Q: The target is the bacterial spore germination immunoglobulin-like domain-containing protein from Sandaracinus amylolyticus.

Target sequence: MRGRTLLIAITCALTAAACGTTPTEMHAEGTQRVPAAKAEIDVEMEGTHRDVDVQVSDLPEPQSLGEDFSRYGVWMIPSGGAPQFVGFLRYQSDIEYGELETRAPLDPVEIVVTAERGEIGTEPSDVVVLRRRID

Starting antibody Fv: VH: EVKLLESGPGLVAPSESLSITCTISGFSLTDHGVSWIRQPPGKGLEWLGVIWPDGDTYFNSLFKSRLSITRDNSKSQVFLEMDSLQTDDTAMYYCAKIAEGNVMDYWGQGTSVTVSS VL: EIVMTQSPKFMSTSIGDRVNITCKATQNREIRRTWYQQKPGQSPQALIFLTKHRATGVPARFTGSGSGTDFTLTINNVKSEDLADYFCLQALQRSSTFGSGTKLEIK

The predicted pose of the binder on its target:
Amino acid sequence: MRGRTLLIAITCALTAAACGTTPTEMHAEGTQRVPAAKAEIDVEMEGTHRDVDVQVSDLPEPQSLGEDFSRYGVWMIPSGGAPQFVGFLRYQSDIEYGELETRAPLDPVEIVVTAERGEIGTEPSDVVVLRRRID
Amino acid sequence: EVKLLESGPGLVAPSESLSITCTISGFSLTDHGVSWIRQPPGKGLEWLGVIWPDGDTYFNSLFKSRLSITRDNSKSQVFLEMDSLQTDDTAMYYCAKIAEGNVMDYWGQGTSVTVSS
Amino acid sequence: EIVMTQSPKFMSTSIGDRVNITCKATQNREIRRTWYQQKPGQSPQALIFLTKHRATGVPARFTGSGSGTDFTLTINNVKSEDLADYFCLQALQRSSTFGSGTKLEIK
């Protein structure tokens, strides 16, 4: 996988139309805070990075998880490293669905989705919706 | 009201190129992607490709060397180009608006393209 | 590349019946699974998206479900206006794949 995956990713990065591989699908379920939530994280190698498509269903309104929560933030946490904020889910309350397309480094990281208050700080909130490591 | 309308040449000779225009109203190309789909007579649907709000395009691997998708945001138009047509490229061609969850929630009426001598 | 196997290819049913149409994919894409209806002479229309949500205007007798690589459109209490072709779709950011289609006929 290591050598073959890297070679395929390099080839796809040169010409996206020439890539014959499909994205790796990963799944996560909600934490005890949001037990109904389900996530799919699609990961595709793009040479020097990975393209990541985060999809979360059955996700309640952020306000239901605590006072002043208004959005869902997405973070990437390297092994032994600091959390990196990568964006907010584009959330639709009427269908309880959120999504975000972003990039990840080739090194392993943990993807963490949290309920967040207004301004984003340097750390994710303690209200974790889901987490999934991507290797 | 969301609308999409395809306009194409109708009849194309083998080995020639196809150009179809999708004219949209009721949404912005900077907010929603547009997909292209075709349907050969009496057959199923074939996804051809997509253009996303950031301008990125992706194509069905079976057709990718022959396809190009471009747009003009100011005219609310998306263009499909297909090279080297053969008779089995005869189909109804559709454009469709993409909503959240990648659903194609509005479709054009389609334009019929026949590839024949 | 995703391969979609849709079954049945044809179904003849009676008004009031319950119909199941099934798609199987080679990869487990659990969320972005969609069903389209195409009535004779018309463009396709979305019925179900995100596996289980009805598109605007779709009657409650249409339901969607899925588990793993399998997902199903159920039509309860079939009506004459349900005569159509039905297509599943599994979506990725960079590609989408339609099932081969199911022709539903009403006896």
């Amino acid at each position: 996988m290591r050598g073959r995956t890297l070679l395929i990713a390099i080839t796809c990065a040169l010409t996206a139309a020439a890539c014959g591989t499909t994205p790796t699908e990963m799944h996560a379920e909600g934490t005890q805070r949001v037990p109904a939530a389900k996530a799919e994280i699609d990961v595709e190698m793009e040479g020097t990075h990975r393209d990541v498509d985060v999809q979360v269903s059955d996700l309640p309104e952020p306000q239901s998880l605590g006072e002043d929560f208004s959005r869902y933030g997405v973070w990437m946490i390297p092994s032994g490293g600091a959390p990196q904020f990568v964006g907010f889910l584009r959330y639709q309350s009427d269908i309880e669905y959120g999504e975000l397309e972003t990039r990840a480094p080739l090194d392993p990281v943990e993807i963490v989705v949290t309920a967040e208050r207004g301004e984003i700080g340097t750390e994710p909130s303690d209200v974790v919706v889901l987490r999934r490591r991507i290797d | 009201e969301v609308k999409l309308l395809e306009s194409g040449p109708g009849l194309v000779a083998p080995s020639e190129s196809l150009s179809i225009t999708c004219t949209i109203s009721g949404f912005s190309l900077t907010d929603h992607g547009v997909s292209w789909i075709r349907q050969p007579p009496g057959k199923g649907l074939e996804w051809l490709g997509v253009i996303w709000p950031d301008g990125d395009t992706y194509f069905n691997s079976l057709f990718k060397s022959r396809l190009s998708i471009t747009r003009d945001n100011s005219k609310s138009q998306v263009f499909l180009e297909m090279d080297s047509l053969q008779t089995d490229d005869t189909a109804m061609y559709y454009c469709a608006k993409i909503a959240e969850g990648n659903v194609m929630d509005y479709w054009g009426q389609g334009t019929s393209v026949t590839v024949s001598s | 590349e995703i391969v979609m196997t849709q079954s049945p290819k044809f179904m003849s049913t009676s008004i009031g019946d319950r119909v199941n149409i099934t798609c199987k994919a080679t990869q487990n894409r659990e969320i972005r699974r969609t069903w389209y209806q195409q009535k004779p002479g018309q463009s396709p229309q979305a019925l179900i998206f995100l596996t289980k949500h009805r598109a605007t205007g779709v009657p409650a007798r249409f339901t969607g479900s899925g588990s793993g690589t399998d997902f199903t459109l159920t039509i309860n209490n079939v009506k004459s206006e349900d005569l159509a072709d039905y297509f599943c779709l599994q979506a990725l950011q960079r590609s989408s794949t339609f099932g081969s289609g199911t022709k539903l006929e009403i006896k």

A: All structures and binding effects here are computed, and would need confirming by experiment.

Q: Numbering each chain sequentially, with H: for heavy, L: for light and no prefix for the target, what does H:G101->S in CDR-H3 do?

A: It is predicted to weaken binding greatly. The glycine only grazes Y97 and E99, and with serine there is no reliable model of the complex. The loop may need glycine's small size or backbone flexibility.

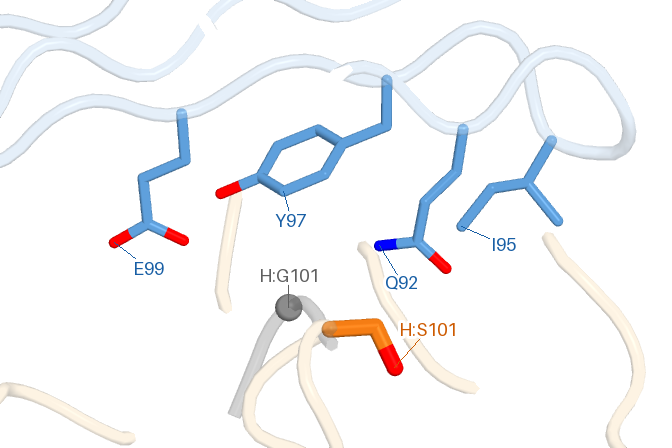
H:G101->S near Q92, I95, Y97 and E99, with the old side chain gray, the new one orange and target residues blue. In every panel, a dashed line is a polar contact in that particular model; the discussion ignores those that don't recur across predictions.

Q: What about L:R29->Y in CDR-L1?

A: This mutant scores far below the incumbent, still the starting design. The arginine forms salt bridges with E25, E40 and D42 and hydrogen-bonds to the backbone of P23. Tyrosine yields no dependable placement, plausibly because a neutral ring cannot balance that acidic cluster.

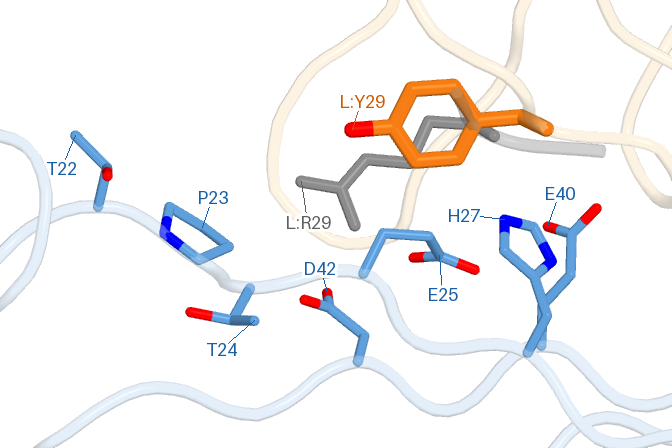
L:R29->Y, shown with P23, E25, E40 and D42.

Q: And L:L50->W in CDR-L2?

A: By the model, it is much less likely to bind. Leucine rests against Y97, and the larger tryptophan may not fit there, though the mutant's binding geometry is too uncertain to show a clash.

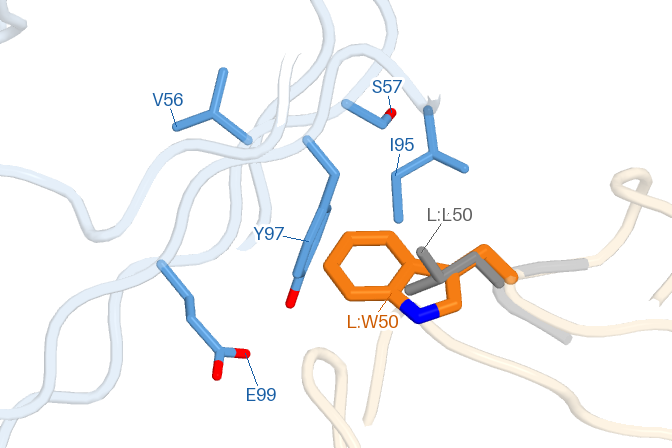
L:L50->W overlaid on the earlier pose, near I95, Y97 and E99.

Q: How does H:G101->L fare together with L:R29->Q?

A: The modelled interaction gets much weaker, and no clear binding mode emerges. Leucine adds bulk near Y97 and E99, while glutamine removes the charge that pairs with E25, E40 and D42. Either substitution, or both, could be responsible.

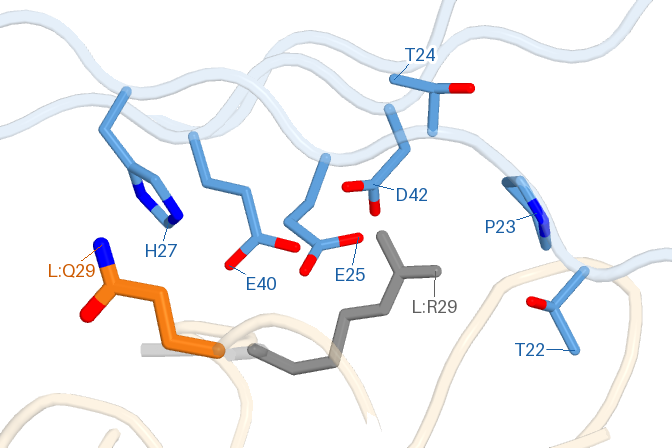
L:R29->Q superimposed on the earlier pose, with P23, E25, E40 and D42.

Q: What happens with L:E30->L in CDR-L1 plus L:Q93->H in CDR-L3?

A: The pair is predicted to strengthen binding and becomes the incumbent. Both positions keep their contacts: L:L30 lies against H27 with a backbone hydrogen bond to E40, and L:H93 sits against E101. Elsewhere, H:E100 now touches E99, H:G101 gains a backbone hydrogen bond to E99, and L:N28 settles against H27. Removing a negative charge near E40 may help, but the effects of the substitutions cannot be separated.

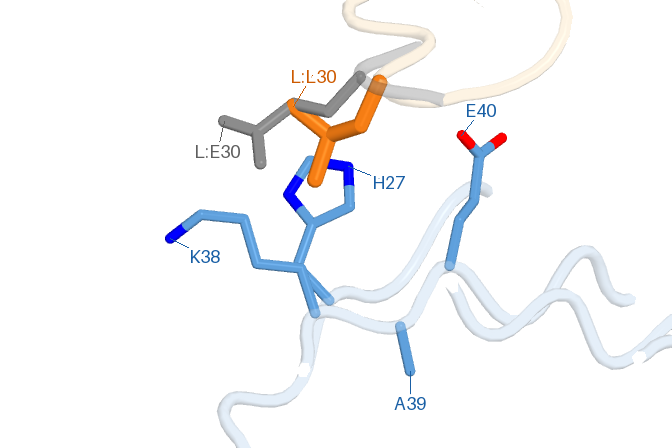
L:E30->L beside H27, K38, A39 and E40.

Q: On that background, what does L:I31->L in CDR-L1 do?

A: It scores about level with the incumbent and is not kept. Isoleucine touches A39, Q55, V56, S57 and Y97, whereas leucine retains only Q55 and S57. Its neighbours adjust too: L:L30 trades packing against H27 for E40, and L:R32 loses its hydrogen bond to Y97. The site seems to tolerate a reshaped hydrophobic side chain of the same size.

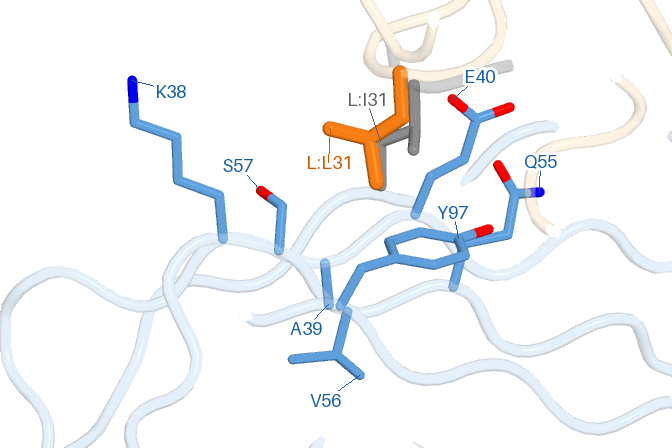
L:I31->L among A39, Q55, V56, S57 and Y97.

Q: How about H:G101->T?

A: Predicted binding weakens sharply. Glycine's backbone hydrogen bond to E99 disappears, and threonine merely brushes Q92 and I95. The antibody shifts, so that H:E100 leaves Q92 and E99 and L:N28 loses its backbone bond to E25, although L:R32 gains a hydrogen bond to Q55. This suggests the loop cannot take a side chain here without disturbing its neighbours.

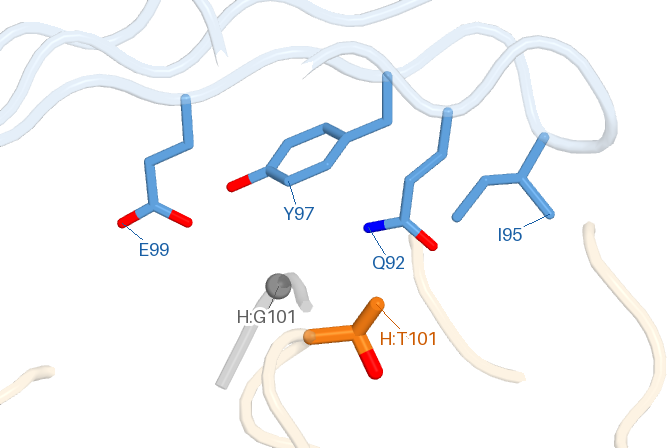
H:G101->T with Q92, I95, Y97 and E99.

Q: What comes of L:L30->Q?

A: This mutant is more likely to bind, by the model, and takes over as incumbent, carrying L:H93 along. Glutamine keeps the H27 contact and the backbone bond to E40. Nearby, L:N28 adds packing against E25 and a hydrogen bond to H27, and framework residue L:E1 gains a backbone hydrogen bond to T22. Glutamate, leucine and glutamine all make the same contacts here, so a preference for a neutral, polar side chain is only an inference.

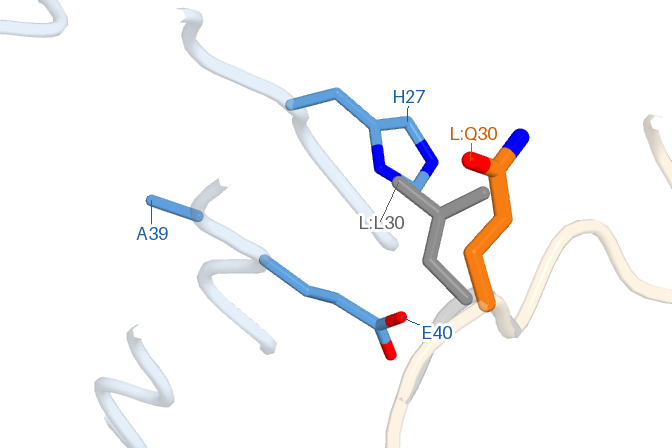
L:L30->Q next to H27, A39 and E40.

Q: And H:G101->H combined with L:N28->H in CDR-L1?

A: Together they score far below the incumbent. H:H101 hydrogen-bonds to Q92 and leans on Y97, but H:E100 loses its Q92 contact. L:H28 touches T22 and E25 without asparagine's hydrogen bonds to E25 and H27, and the bonds from L:E1 to T22 and L:R29 to P23 also go. Losing that network probably matters, though the heavy-chain substitution may contribute too.

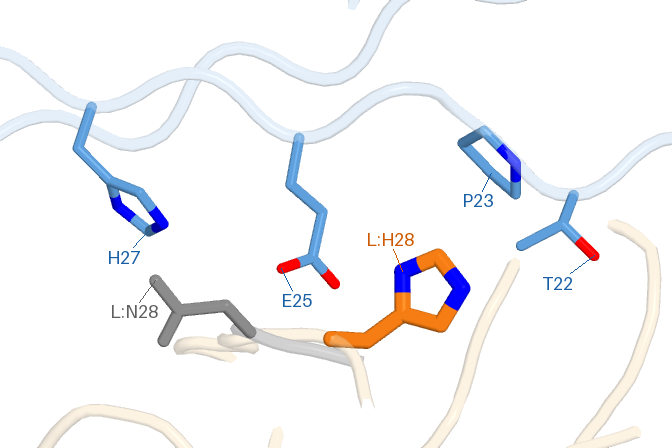
L:N28->H alongside T22, P23, E25 and H27.

Q: What does L:R29->I do?

A: It makes the modelled interaction far weaker. Isoleucine can reproduce neither arginine's salt bridges to E25, E40 and D42 nor its hydrogen bond to P23, and the antibody finds no well-defined position. As with tyrosine, hydrophobic surface appears a poor replacement for charge.

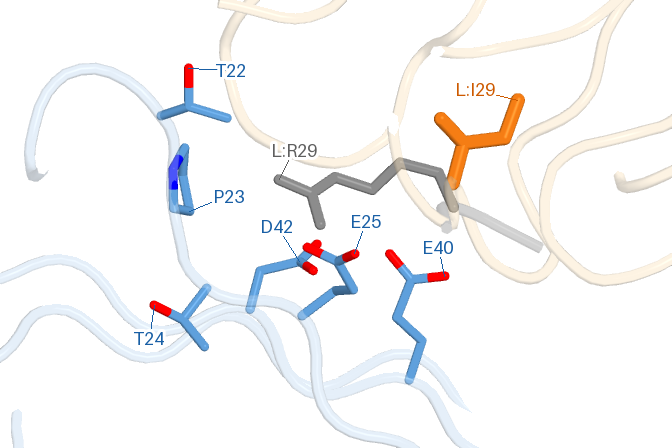
L:R29->I laid over the earlier pose, near P23, E25, E40 and D42.

Q: How does L:L50->W behave in the present incumbent?

A: Again it is predicted to weaken binding severely. Leucine's contact with Y97 gives way to an unresolved complex, so the substitutions kept in CDR-L1 and CDR-L3 do not rescue tryptophan.

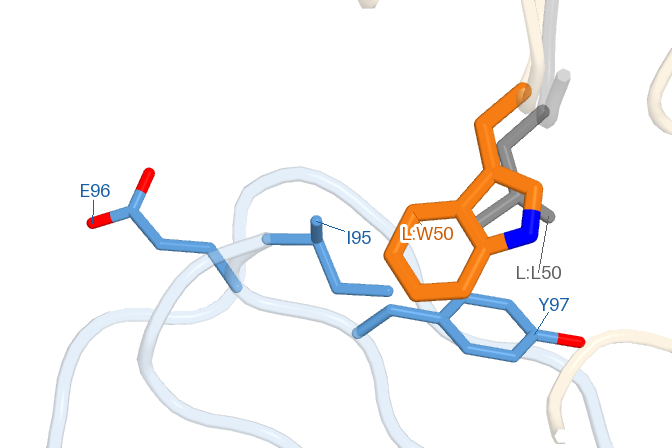
L:L50->W placed on the earlier pose, with I95, E96 and Y97.

Q: And L:L50->Y?

A: That mutant also scores far below the incumbent. A tyrosine could in principle stack with Y97, but no trustworthy arrangement is found. Both aromatic results suggest that this spot suits leucine's smaller, aliphatic shape.

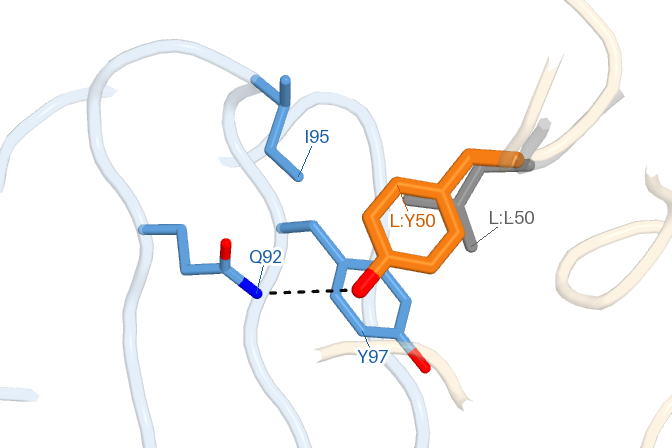
L:L50->Y near Q92, I95 and Y97.

Q: What about H:G101->H with its CDR-H3 neighbour H:N102->D?

A: The model makes this mutant much less likely to bind. Histidine again reaches Q92 and Y97, while aspartate has no stable contact where asparagine skims E99. Contacts from H:E100 to Q92, L:E1 to T22 and L:I31 to A39 are lost. Added bulk and repulsion from E99 are both plausible causes, and neither is isolated.

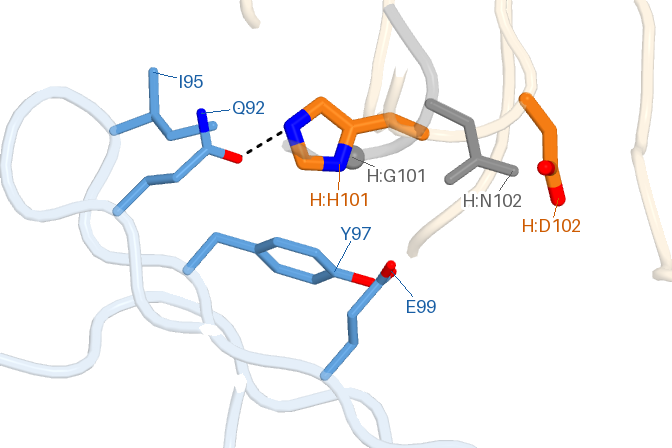
H:G101->H and H:N102->D, with Q92, I95, Y97 and E99.

Q: What is the effect of L:R29->K plus L:R32->N, both in CDR-L1?

A: The modelled interaction weakens greatly. Lysine still touches E25 and E40 but makes none of arginine's salt bridges. L:R32 pairs with D53, E99 and E101 and hydrogen-bonds to Y97, whereas asparagine hardly reaches E40 and Q55. The antibody moves, and L:N28 and L:Q30 lose contacts with H27. Arginine's reach and broad charged tip may matter at both sites, but lysine is not examined alone.

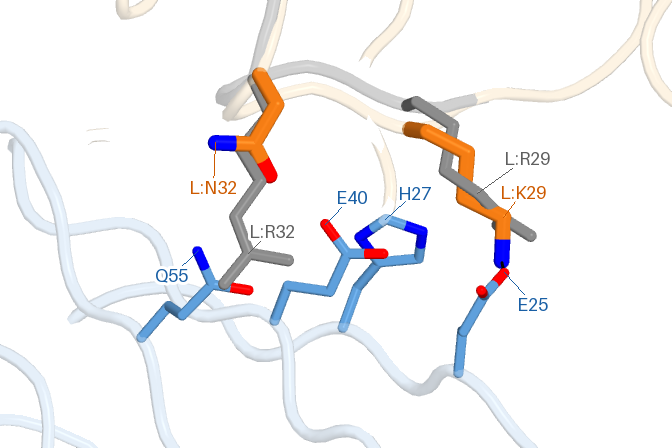
L:R29->K and L:R32->N near E25, H27, E40 and Q55, with the old binder overlaid on the new pose.

Q: How about L:Q30->Y with L:H53->A in CDR-L2?

A: This pair scores far below the incumbent. In the incumbent, L:Q30 contacts H27 and E40, while L:H53 lies against I95 and hydrogen-bonds to its backbone. Tyrosine may crowd its site and alanine may release I95, but the mutant has no reliable structure to settle the matter.

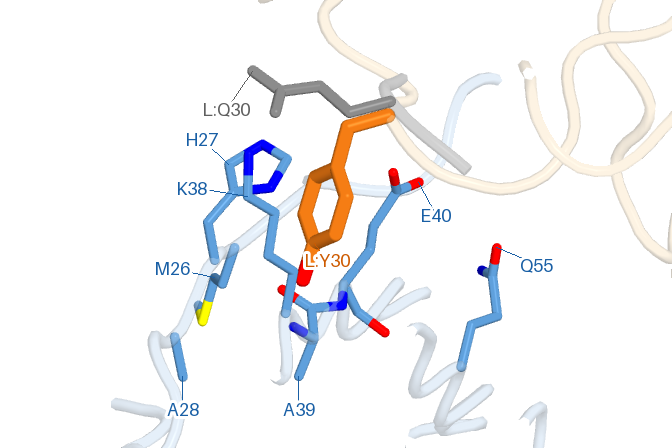
L:Q30->Y superimposed on the earlier pose, with H27, K38, A39 and E40.

Q: What does H:E100->I in CDR-H3 do?

A: It is predicted to strengthen binding, and this mutant becomes the incumbent. Glutamate touches only Q92, while isoleucine spreads across R90, Q92, Y97 and E99. The gain probably reflects broader packing, perhaps helped by removing a negative charge near E99.

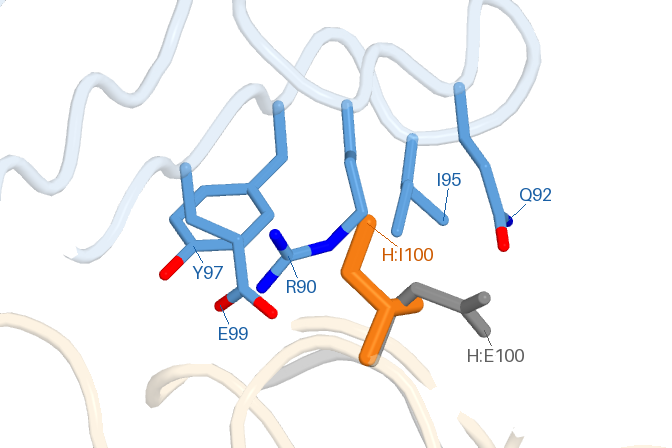
H:E100->I among R90, Q92, I95, Y97 and E99.

Q: And H:G101->Y together with L:N28->S?

A: Binding becomes far less likely, by the model, and the incumbent stays. H:G101 has a backbone bond to E99 in the incumbent, and L:N28 bonds to E25 and H27, but the mutant cannot be placed with confidence. Tyrosine may be too large or serine too short; the pair does not distinguish these.

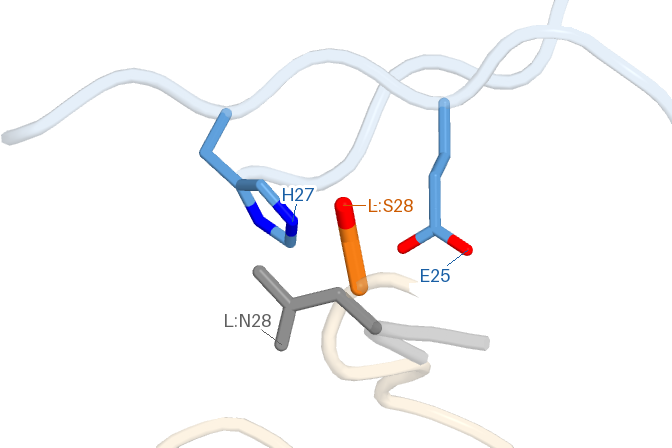
L:N28->S beside E25 and H27.

Q: Which design comes out best overall?

A: The one carrying H:E100->I, L:E30->Q and L:Q93->H. It scores far above the starting design, and its interface is predicted with confidence.

Final sequence: VH: EVKLLESGPGLVAPSESLSITCTISGFSLTDHGVSWIRQPPGKGLEWLGVIWPDGDTYFNSLFKSRLSITRDNSKSQVFLEMDSLQTDDTAMYYCAKIAIGNVMDYWGQGTSVTVSS VL: EIVMTQSPKFMSTSIGDRVNITCKATQNRQIRRTWYQQKPGQSPQALIFLTKHRATGVPARFTGSGSGTDFTLTINNVKSEDLADYFCLQALHRSSTFGSGTKLEIK

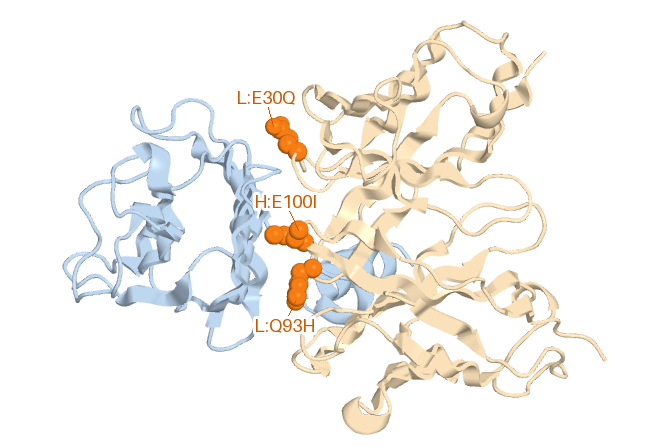
The whole final complex, with the target pale blue, the binder pale orange and side chains that differ from the start as orange spheres.

Q: So what does this target want from a binder?

A: The predictions favor positive side chains facing its acidic strands. In the final model, L:R29 pairs with E25, E40 and D42, and L:R32 with D53 and E99. L:R94 engages E44, E46 and D51, and L:K52 meets the loop residue D58, though no mutant tests either.

Around those charges, the model favors neutral, polar L:N28 and L:Q30 near H27, and aliphatic side chains at H:I100, L:I31 and L:L50 around Y97. L:F49 and L:H53 cover I95. L:H93 sits against E101, but its own benefit is unproven.

The predictions argue against giving up the CDR-L1 arginines, putting large aromatics in place of L:L50 and, more tentatively, setting acidic residues beside E40 or E99. They also favor keeping H:G101, since every mutant that replaces it, alone or in a pair, scores far below its incumbent.